Mutating a nanobody against a cyanobacterial sugar fermentation stimulation protein domain

The target is a sugar fermentation stimulation protein C-terminal domain-containing protein from Cyanophyceae, possibly just one domain of it: MAYGTNKRSRIDLLLTPSAQNPDQRPIYLEVKNTTWTDGSTALFPDTVTERGQKHLIELMGVLPDARAVLVPCLSRPDVTAFAPGDSADPRYGELFRQATNSGVEVLPCCFSFSADAVHWQGTRLVHLD

The starting binder is a nanobody: QVQLVESGGGLVQPGGSLRLSCAASGFTLSSHLVNWYRQVPGQGLEWVTSISTGGILYYADSVKGRFTVSRDNPKSTVSLQMNSLKPEDTGVYYCMARDVYNILDEHWGQGTQVTVSS

Computed backbone of the complex, before any changes:
């Protein structure tokens, strides 16, 4: 979805807070499916991803006029954490840490799938090393 | 047991200065993005300033050049220096801390009153 930025870049979602929210800044979300696991940690990416790197830069670029949130999607309820895939894309790992140090927020969301439903399984931790 | 407590509010004349403090207990602020909001009479809360975990400072346009936010992680405090105060800066000032890796858990102070009046 493109909104409010002349479509020079695309962030997945733009949320408008309710009138009762104490922070009335819009919220930009970028959603990423995790692509591999290492032990109990789900990871993204599994290879160099210039598009993923660009999305982190774009998330930092909306600060502070908006909140910026990265949402890793975890599709296995047995994982306990998310981490950036440092070994697969060291530049993504570096940008991930730069983004969170600048105020980009991370919300790993876990789901499970059955034949007839998607089940919310809560959030998970971010594990950096 | 986790608390944020604001202090340093008061009555000041236009053009004056105040320094607000936000003190954490029960946790260390070094892992938290800290925001200041204010409630202006007759309006909702508005975002004023943020300081990131990496020490990057952000300001709303209405306060740029007049307000300075800083953090002292060893003392678990964040300070807001407010200079060149105007009557429209009057309000209750709140600090809020959010761990960027656990964003559903927010910690709010109870607020400190700032009144700018002749």
């Amino acid at each position: 979805m493109a909104y409010g930025t002349n479509k020079r870049s695309r962030i997945d979602l733009l949320l408008t807070p309710s009138a009762q929210n104490p922070d009335q800044r819009p919220i930009y979300l970028e959603v990423k499916n995790t692509t591999w696991t290492d032990g109990s940690t789900a990871l993204f990416p599994d290879t160099v991803t210039e598009r993923g790197q660009k999305h982190l830069i774009e998330l930092m670029g909306v600060l502070p006029d908006a909140r910026a949130v990265l949402v890793p999607c975890l599709s296995r309820p047995d994982v306990t954490a998310f981490a950036p895939g440092d070994s697969a894309d060291p530049r993504y790992g570096e940008l991930f840490r730069q983004a969170t140090n600048s105020g980009v927020e991370v919300l790993p969301c876990c789901f499970s799938f059955s034949a007839d439903a998607v089940h919310w399984q809560g959030t998970r931790l971010v594990h950096l090393d | 047991q986790v608390q944020l407590v604001e202090s340093g509010g008061g009555l000041v004349q236009p053009g004056g200065s105040l320094r607000l403090s936000c003190a954490a207990s029960g946790f260390t602020l070094s892992s938290h993005l800290v925001n200041w909001y204010r409630q202006v009479p007759g309006q909702g809360l508005e975002w004023v300033t943020s300081i990131s975990t990496g020490g990057i400072l952000y300001y709303a346009d209405s306060v740029k050049g007049r307000f300075t936010v800083s953090r002292d992680n060893p003392k678990s405090t964040v300070s807001l220096q407010m200079n060149s105060l105007k009557p429209e800066d009057t309000g209750v000032y709140y600090c809020m801390a959010r761990d960027v890796y656990n964003i559903l858990d927010e910690h709010w102070g109870q607020g400190t009153q700032v009144t700018v009046s002749s």

The site spans a helix end (target T100 to S102), a strand (E105 to L107), a hydrophobic patch (F96, V106, V126, L128) and loops around P22 and P64. The binder's CDR2 meets the helix end and P64, its CDR3 follows the strand, and its framework covers P22. Numbering is sequential along each chain, with no antibody scheme.

All structures and binding effects here are computed, and none has been tested experimentally. Mutations are always in the binder, and each mutant is compared with the reference, the best design so far, initially the starting nanobody.

What does Y58->H + Y101->W + I103->V do to predicted binding?

Result: It greatly impairs it. In CDR2, H58 still touches target P64 but loses tyrosine's contact with L63 and hydrogen bond to the S102 backbone. In CDR3, W101 covers the hydrophobic patch without the old hydrogen bond to target T100, while V103 keeps isoleucine's contacts. The lost bonds may outweigh small gains elsewhere.

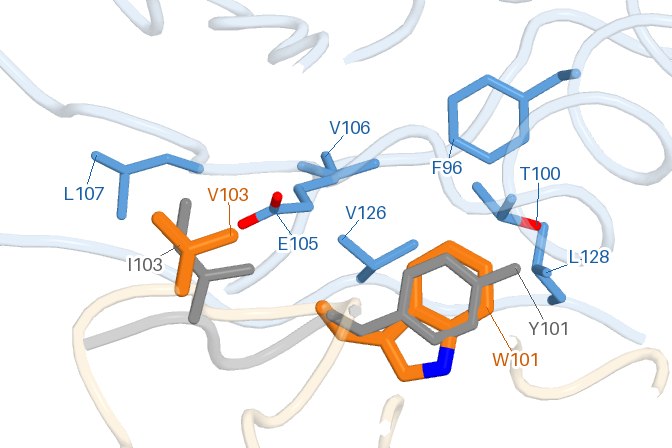
Y101->W and I103->V near target F96, T100 and L107, with old side chains gray, new ones orange and target residues blue. Dashes in these pictures mark polar contacts in a single prediction; only those that persist from model to model count as bonds in the text.

If the binder carried G54->T + Y58->F + Y101->R + I103->F, would its predicted binding get stronger?

Result: No, it would weaken. T54 loses glycine's backbone hydrogen bond with target N101, and F58 lacks the hydroxyl that bonded to target S102. R101 gains a backbone bond with target V126 but leaves F96, T100 and V106, plausibly because charge suits that patch poorly. F103 loses target L107.

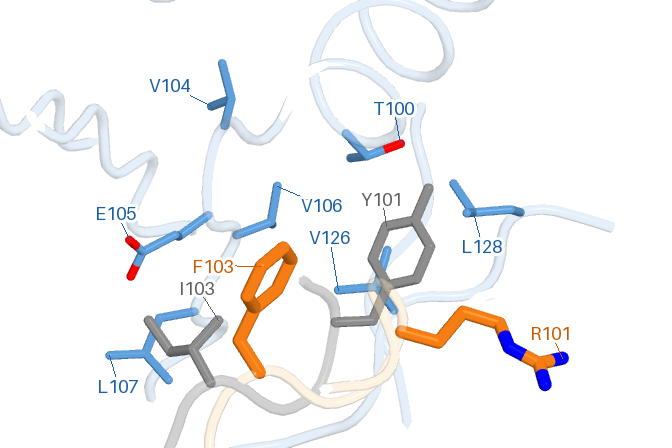
Y101->R and I103->F beside target E105, L107, V126 and L128.

Does S52->G + T53->R + I103->P + E106->Y raise, lower or preserve predicted binding?

Result: It lowers it sharply, and the mutant has no reliable modelled position on the target. Glycine removes the side chain that bonded to the target N101 backbone, and proline constrains CDR3 beside the strand. Either could matter, but there are no new contacts to judge by.

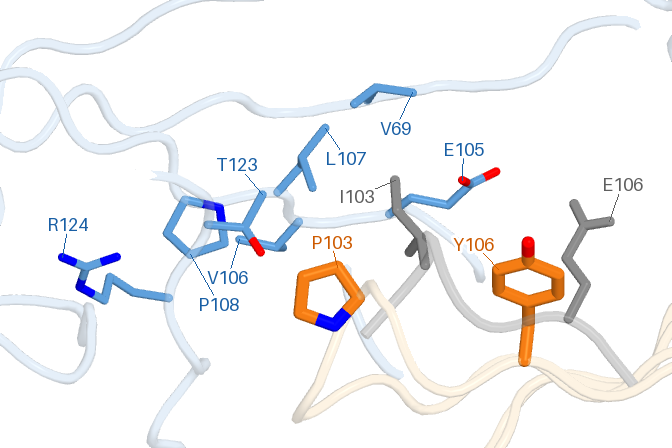
I103->P and E106->Y with target E105, L107 and T123.

Would passing over T53->I + Y101->F + I103->V mean missing a better binder?

Result: No, it is predicted to bind about the same. I53 rests against target T100, which threonine only grazed. V103 and its binder neighbour N102 gain backbone hydrogen bonds with target V106. However, F101 loses target F96, V106 and the bond to T100, so gains and losses may cancel. The reference stays.

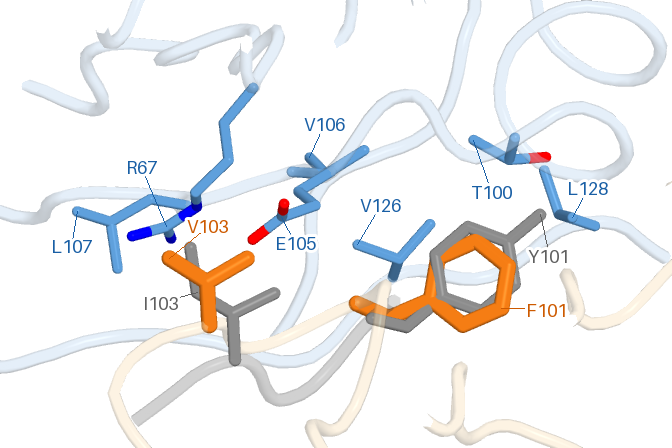
Y101->F and I103->V near target T100, V106 and L107.

Is S52->Y + Y58->G + I103->L expected to improve, impair or maintain binding?

Result: It likely impairs it severely, and no dependable complex emerges. Tyrosine may crowd the helix end where small S52 fitted, while G58 removes the ring that lay against target L63 and P64.

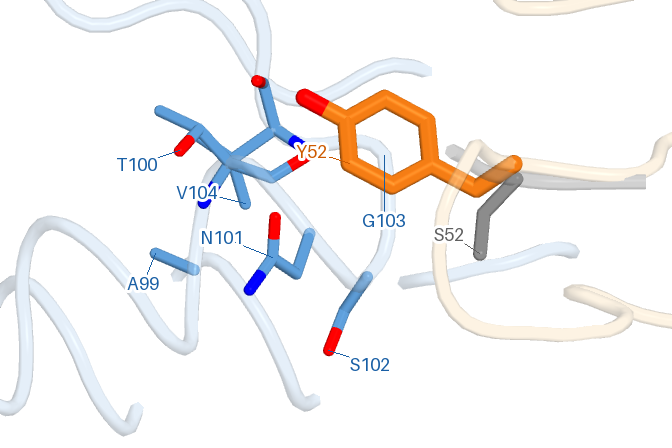
S52->Y, overlaid on the reference's pose, by target N101, S102 and G103.

Is predicted binding lower or higher after S52->A + G54->R + I56->Y + Y58->V?

Result: Much lower. A52 loses serine's hydrogen bond to target N101, though R54 keeps the backbone bond there. Y56 trades target S102 for L63, P64 and a bond to R25, while V58 retains only P64. The new ring apparently cannot make up for CDR2's looser hold on the helix end.

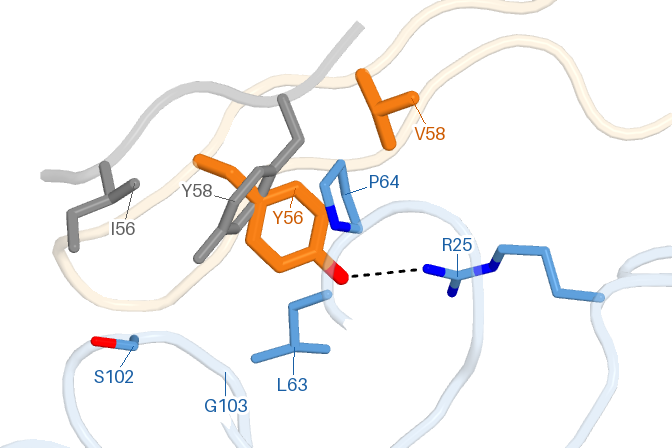
I56->Y and Y58->V with target R25, L63, P64 and S102.

How does L33->R + Y101->F + L104->K affect predicted binding?

Result: It impairs it heavily, leaving the binding arrangement uncertain. R33 in CDR1 brings charge near target E105, and K104 replaces a leucine that lay against target L107. F101 appeared in a mutant that held level, so the new charges are the likelier culprits.

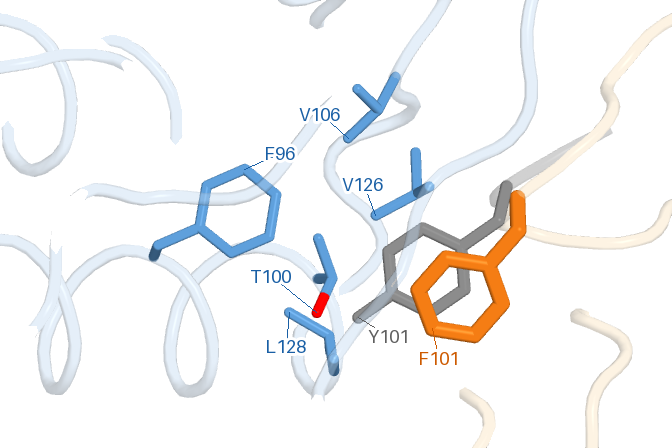
Y101->F, overlaid on the reference's pose, among target F96, T100, V126 and L128.

With N35->S + Y58->S + Y101->F + I103->P, would the binder be expected to bind more tightly?

Result: No, far more weakly, and it cannot be placed with confidence. Binder N35 had no consistent target contact. More plausible causes are losing the Y58 ring from target L63 and P64, and putting proline beside the strand.

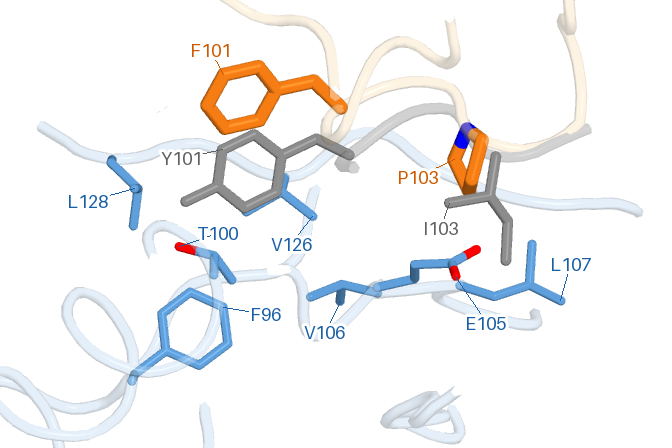
Y101->F and I103->P, overlaid on the reference's pose, near target T100, V106 and L107.

Is predicted binding raised, lowered or preserved by S52->I + I56->Y + Y58->L + I103->Y?

Result: Greatly lowered, with no trustworthy complex to inspect. Neither I52 nor L58 has a hydroxyl to bond with the backbone of target N101 or S102, and the larger tyrosines may crowd the interface.

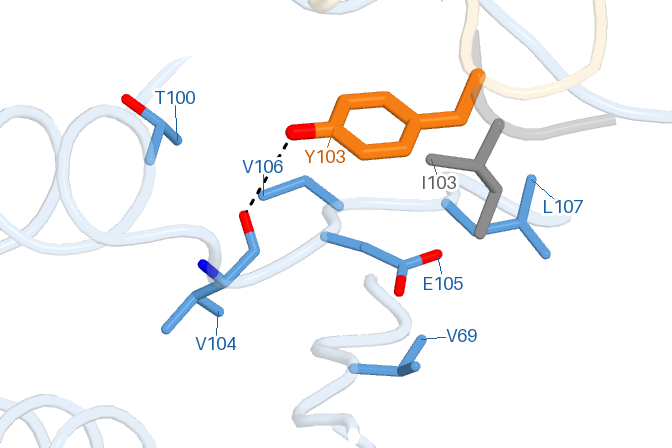
I103->Y beside target V69, E105 and L107.

Would dropping L33->E + T53->S + N102->Q forfeit a better binder?

Result: No, predicted binding is about the same. E33 sits near the like charge of target E105 at no evident net cost. S53 only brushes the helix end, as threonine did, and Q102 in CDR3 makes no lasting contact. The reference is unchanged.

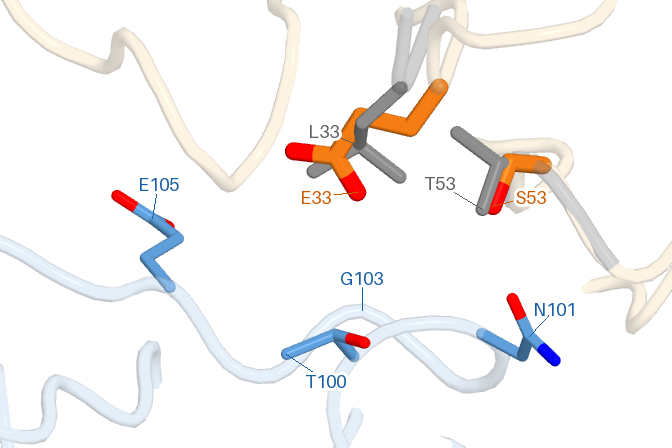
T53->S and L33->E with target T100, N101 and E105.

Should T53->I + D99->Y + I103->V improve, impair or maintain modelled binding?

Result: It likely improves it, and this mutant becomes the reference. I53 lays a hydrophobic side chain against target T100 and N101. V103 and binder N102 gain backbone bonds with target V106, and N102 also bonds to target T123, suggesting that the smaller valine lets CDR3 settle along the strand. Binder Y101 loses target F96, V106 and its bond to T100.

I53 and V103 earlier brought no net gain alongside F101, so the difference involves position 99 or 101. Neither D99 nor Y99 steadily touches the target, so any effect there is probably indirect.

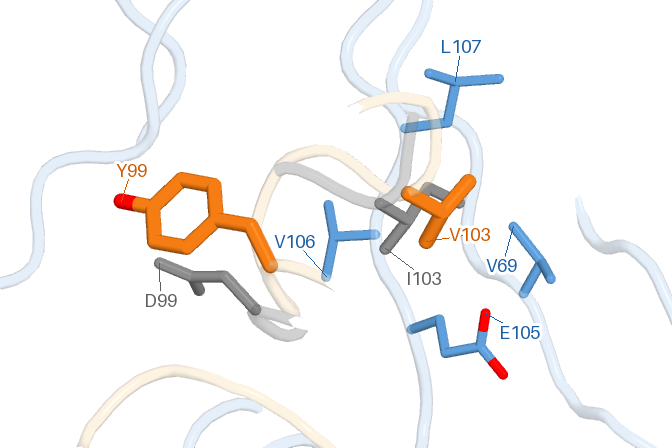
I103->V and D99->Y with target E105, V106 and L107.

Does S50->A + G54->P + Y58->K leave predicted binding lower or higher?

Result: Far lower. P54 loses the backbone bond with target N101, and binder S52 loses its hold on the helix end too. K58 forms a salt bridge with target D65 but gives up L63 and S102, apparently a poor exchange. A50, like serine, only skims target R25.

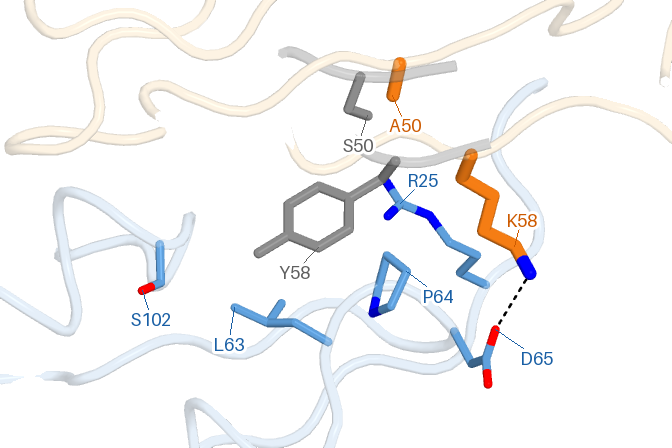
Y58->K and S50->A near target R25, P64, D65 and S102.

What effect does S31->T + L57->G + Y101->F + E106->Y have on predicted binding?

Result: It enhances it, and all these mutations join the reference. F101 touches target V106 as well as T100, V126 and L128. The tyrosine it replaces had already lost its bond to T100, so shedding the hydroxyl may cost little. T31, G57 and Y106 make no steady target contact, although binder L33 gains target G103 and binder I56 gains target S102. No single mutation can take the credit.

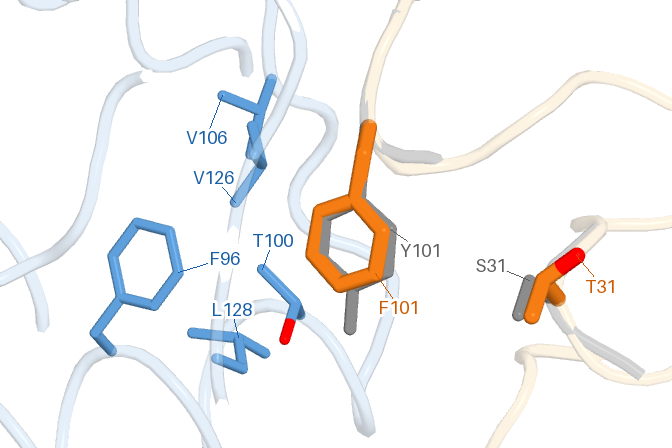
Y101->F and S31->T with target T100, V106, V126 and L128.

If the binder carried N35->D + S50->R + I53->R, would modelled binding strengthen?

Result: No, it would weaken. R50 forms a salt bridge with target E105 but also approaches positive R25 and R67, while D35 lies near negative target D23. R53 keeps isoleucine's contacts and adds a hydrogen bond to target N101. Repulsion plausibly outweighs these gains.

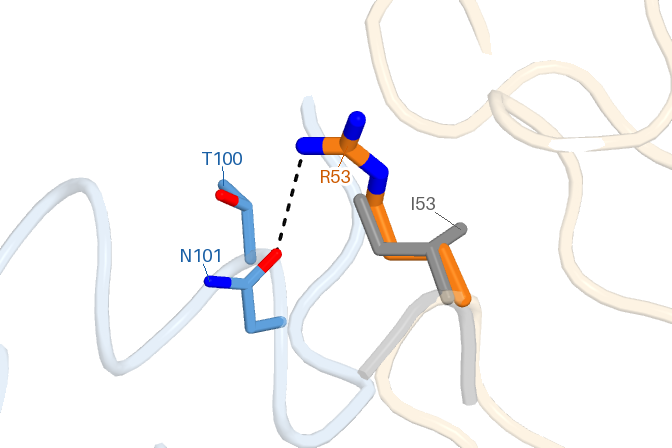
I53->R beside target T100 and N101.

Does H32->Y + I56->V + F101->Y + V103->P raise, lower or preserve expected binding?

Result: It lowers it greatly. Proline has no backbone NH, and both P103 and binder N102 lose their bonds with target V106. The salt bridge from binder R98 to target E105 also goes, and V56 loses target S102. Y101 keeps phenylalanine's contacts and Y32 stays off the target, so disrupted strand pairing is a likely cause.

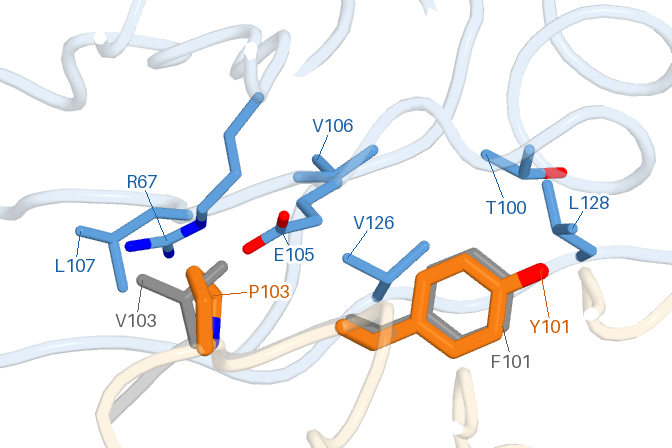
F101->Y and V103->P near target R67, E105, V106 and L107.

Would leaving out S52->F + I53->V + G54->P mean overlooking a better binder?

Result: No, predicted binding declines steeply, and no convincing complex forms. All these positions faced the helix end. F52 replaces a small hydrogen-bonding side chain with a bulky ring, and P54 cannot donate a backbone bond to target N101, either of which could unseat CDR2.

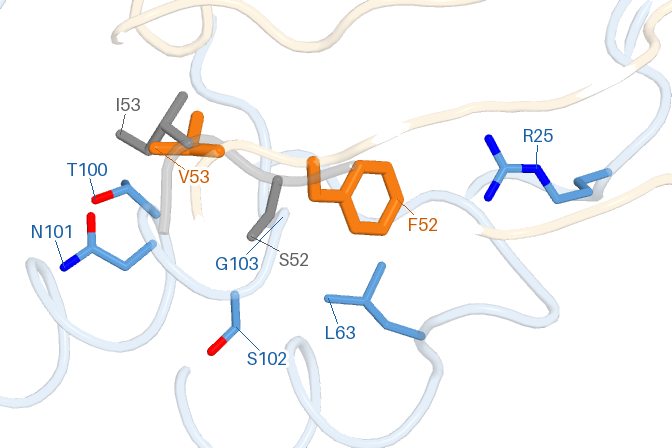
S52->F and I53->V with target T100, N101 and S102.

Is H32->Y + L33->I + G55->S + F101->Y likely to improve, impair or maintain binding?

Result: It is predicted to roughly maintain it, so the reference stands. I33 matches leucine's contacts with target G103 and E105, Y32 and S55 make no steady contact, and Y101 loses only target V106. This suggests that Y32 and Y101 were not the main trouble when combined with V56 and P103.

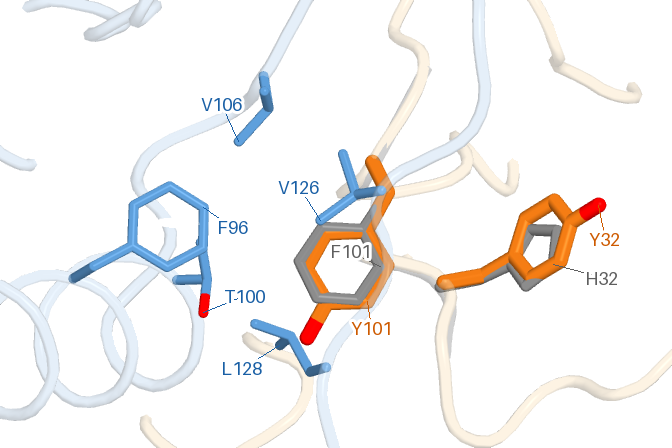
F101->Y and H32->Y with target T100, V106, V126 and L128.

The best design overall carries S31->T + T53->I + L57->G + D99->Y + Y101->F + I103->V + E106->Y. It has a confidently modelled interface and is predicted to bind far better than the start: QVQLVESGGGLVQPGGSLRLSCAASGFTLSTHLVNWYRQVPGQGLEWVTSISIGGIGYYADSVKGRFTVSRDNPKSTVSLQMNSLKPEDTGVYYCMARYVFNVLDYHWGQGTQVTVSS

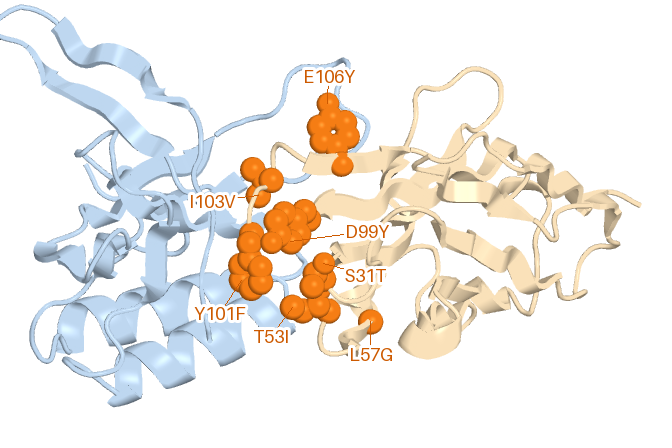
The final complex, with the target pale blue, the binder pale orange and side chains that differ from the start as orange spheres.

What does this target want from a binder?

In CDR2, the predictions favor small, hydrogen-bonding S52 and flexible G54 against target N101, hydrophobic I53 against T100, and I56 against S102. Y58 supplies both a ring for target L63 and P64 and a hydroxyl for the S102 backbone. Every mutant that changes position 52, 54 or 58 fares worse, though always with other mutations present.

In CDR3, they favor phenylalanine or tyrosine at 101 on the hydrophobic patch, and a backbone free to pair with target V106 through binder V100, N102 and V103. Hydrophobic V103 and L104 cover target L107, and binder R98 pairs with target E105. Framework Y37, L45, W47 and W108 meet the loop from target P22 to R25, but were never varied.

The predictions argue against proline at 54 or 103, bulk at 52, charge in place of the hydrophobic contacts at 101 and 104, and new salt bridges that come with like-charge neighbours or cost the Y58 ring.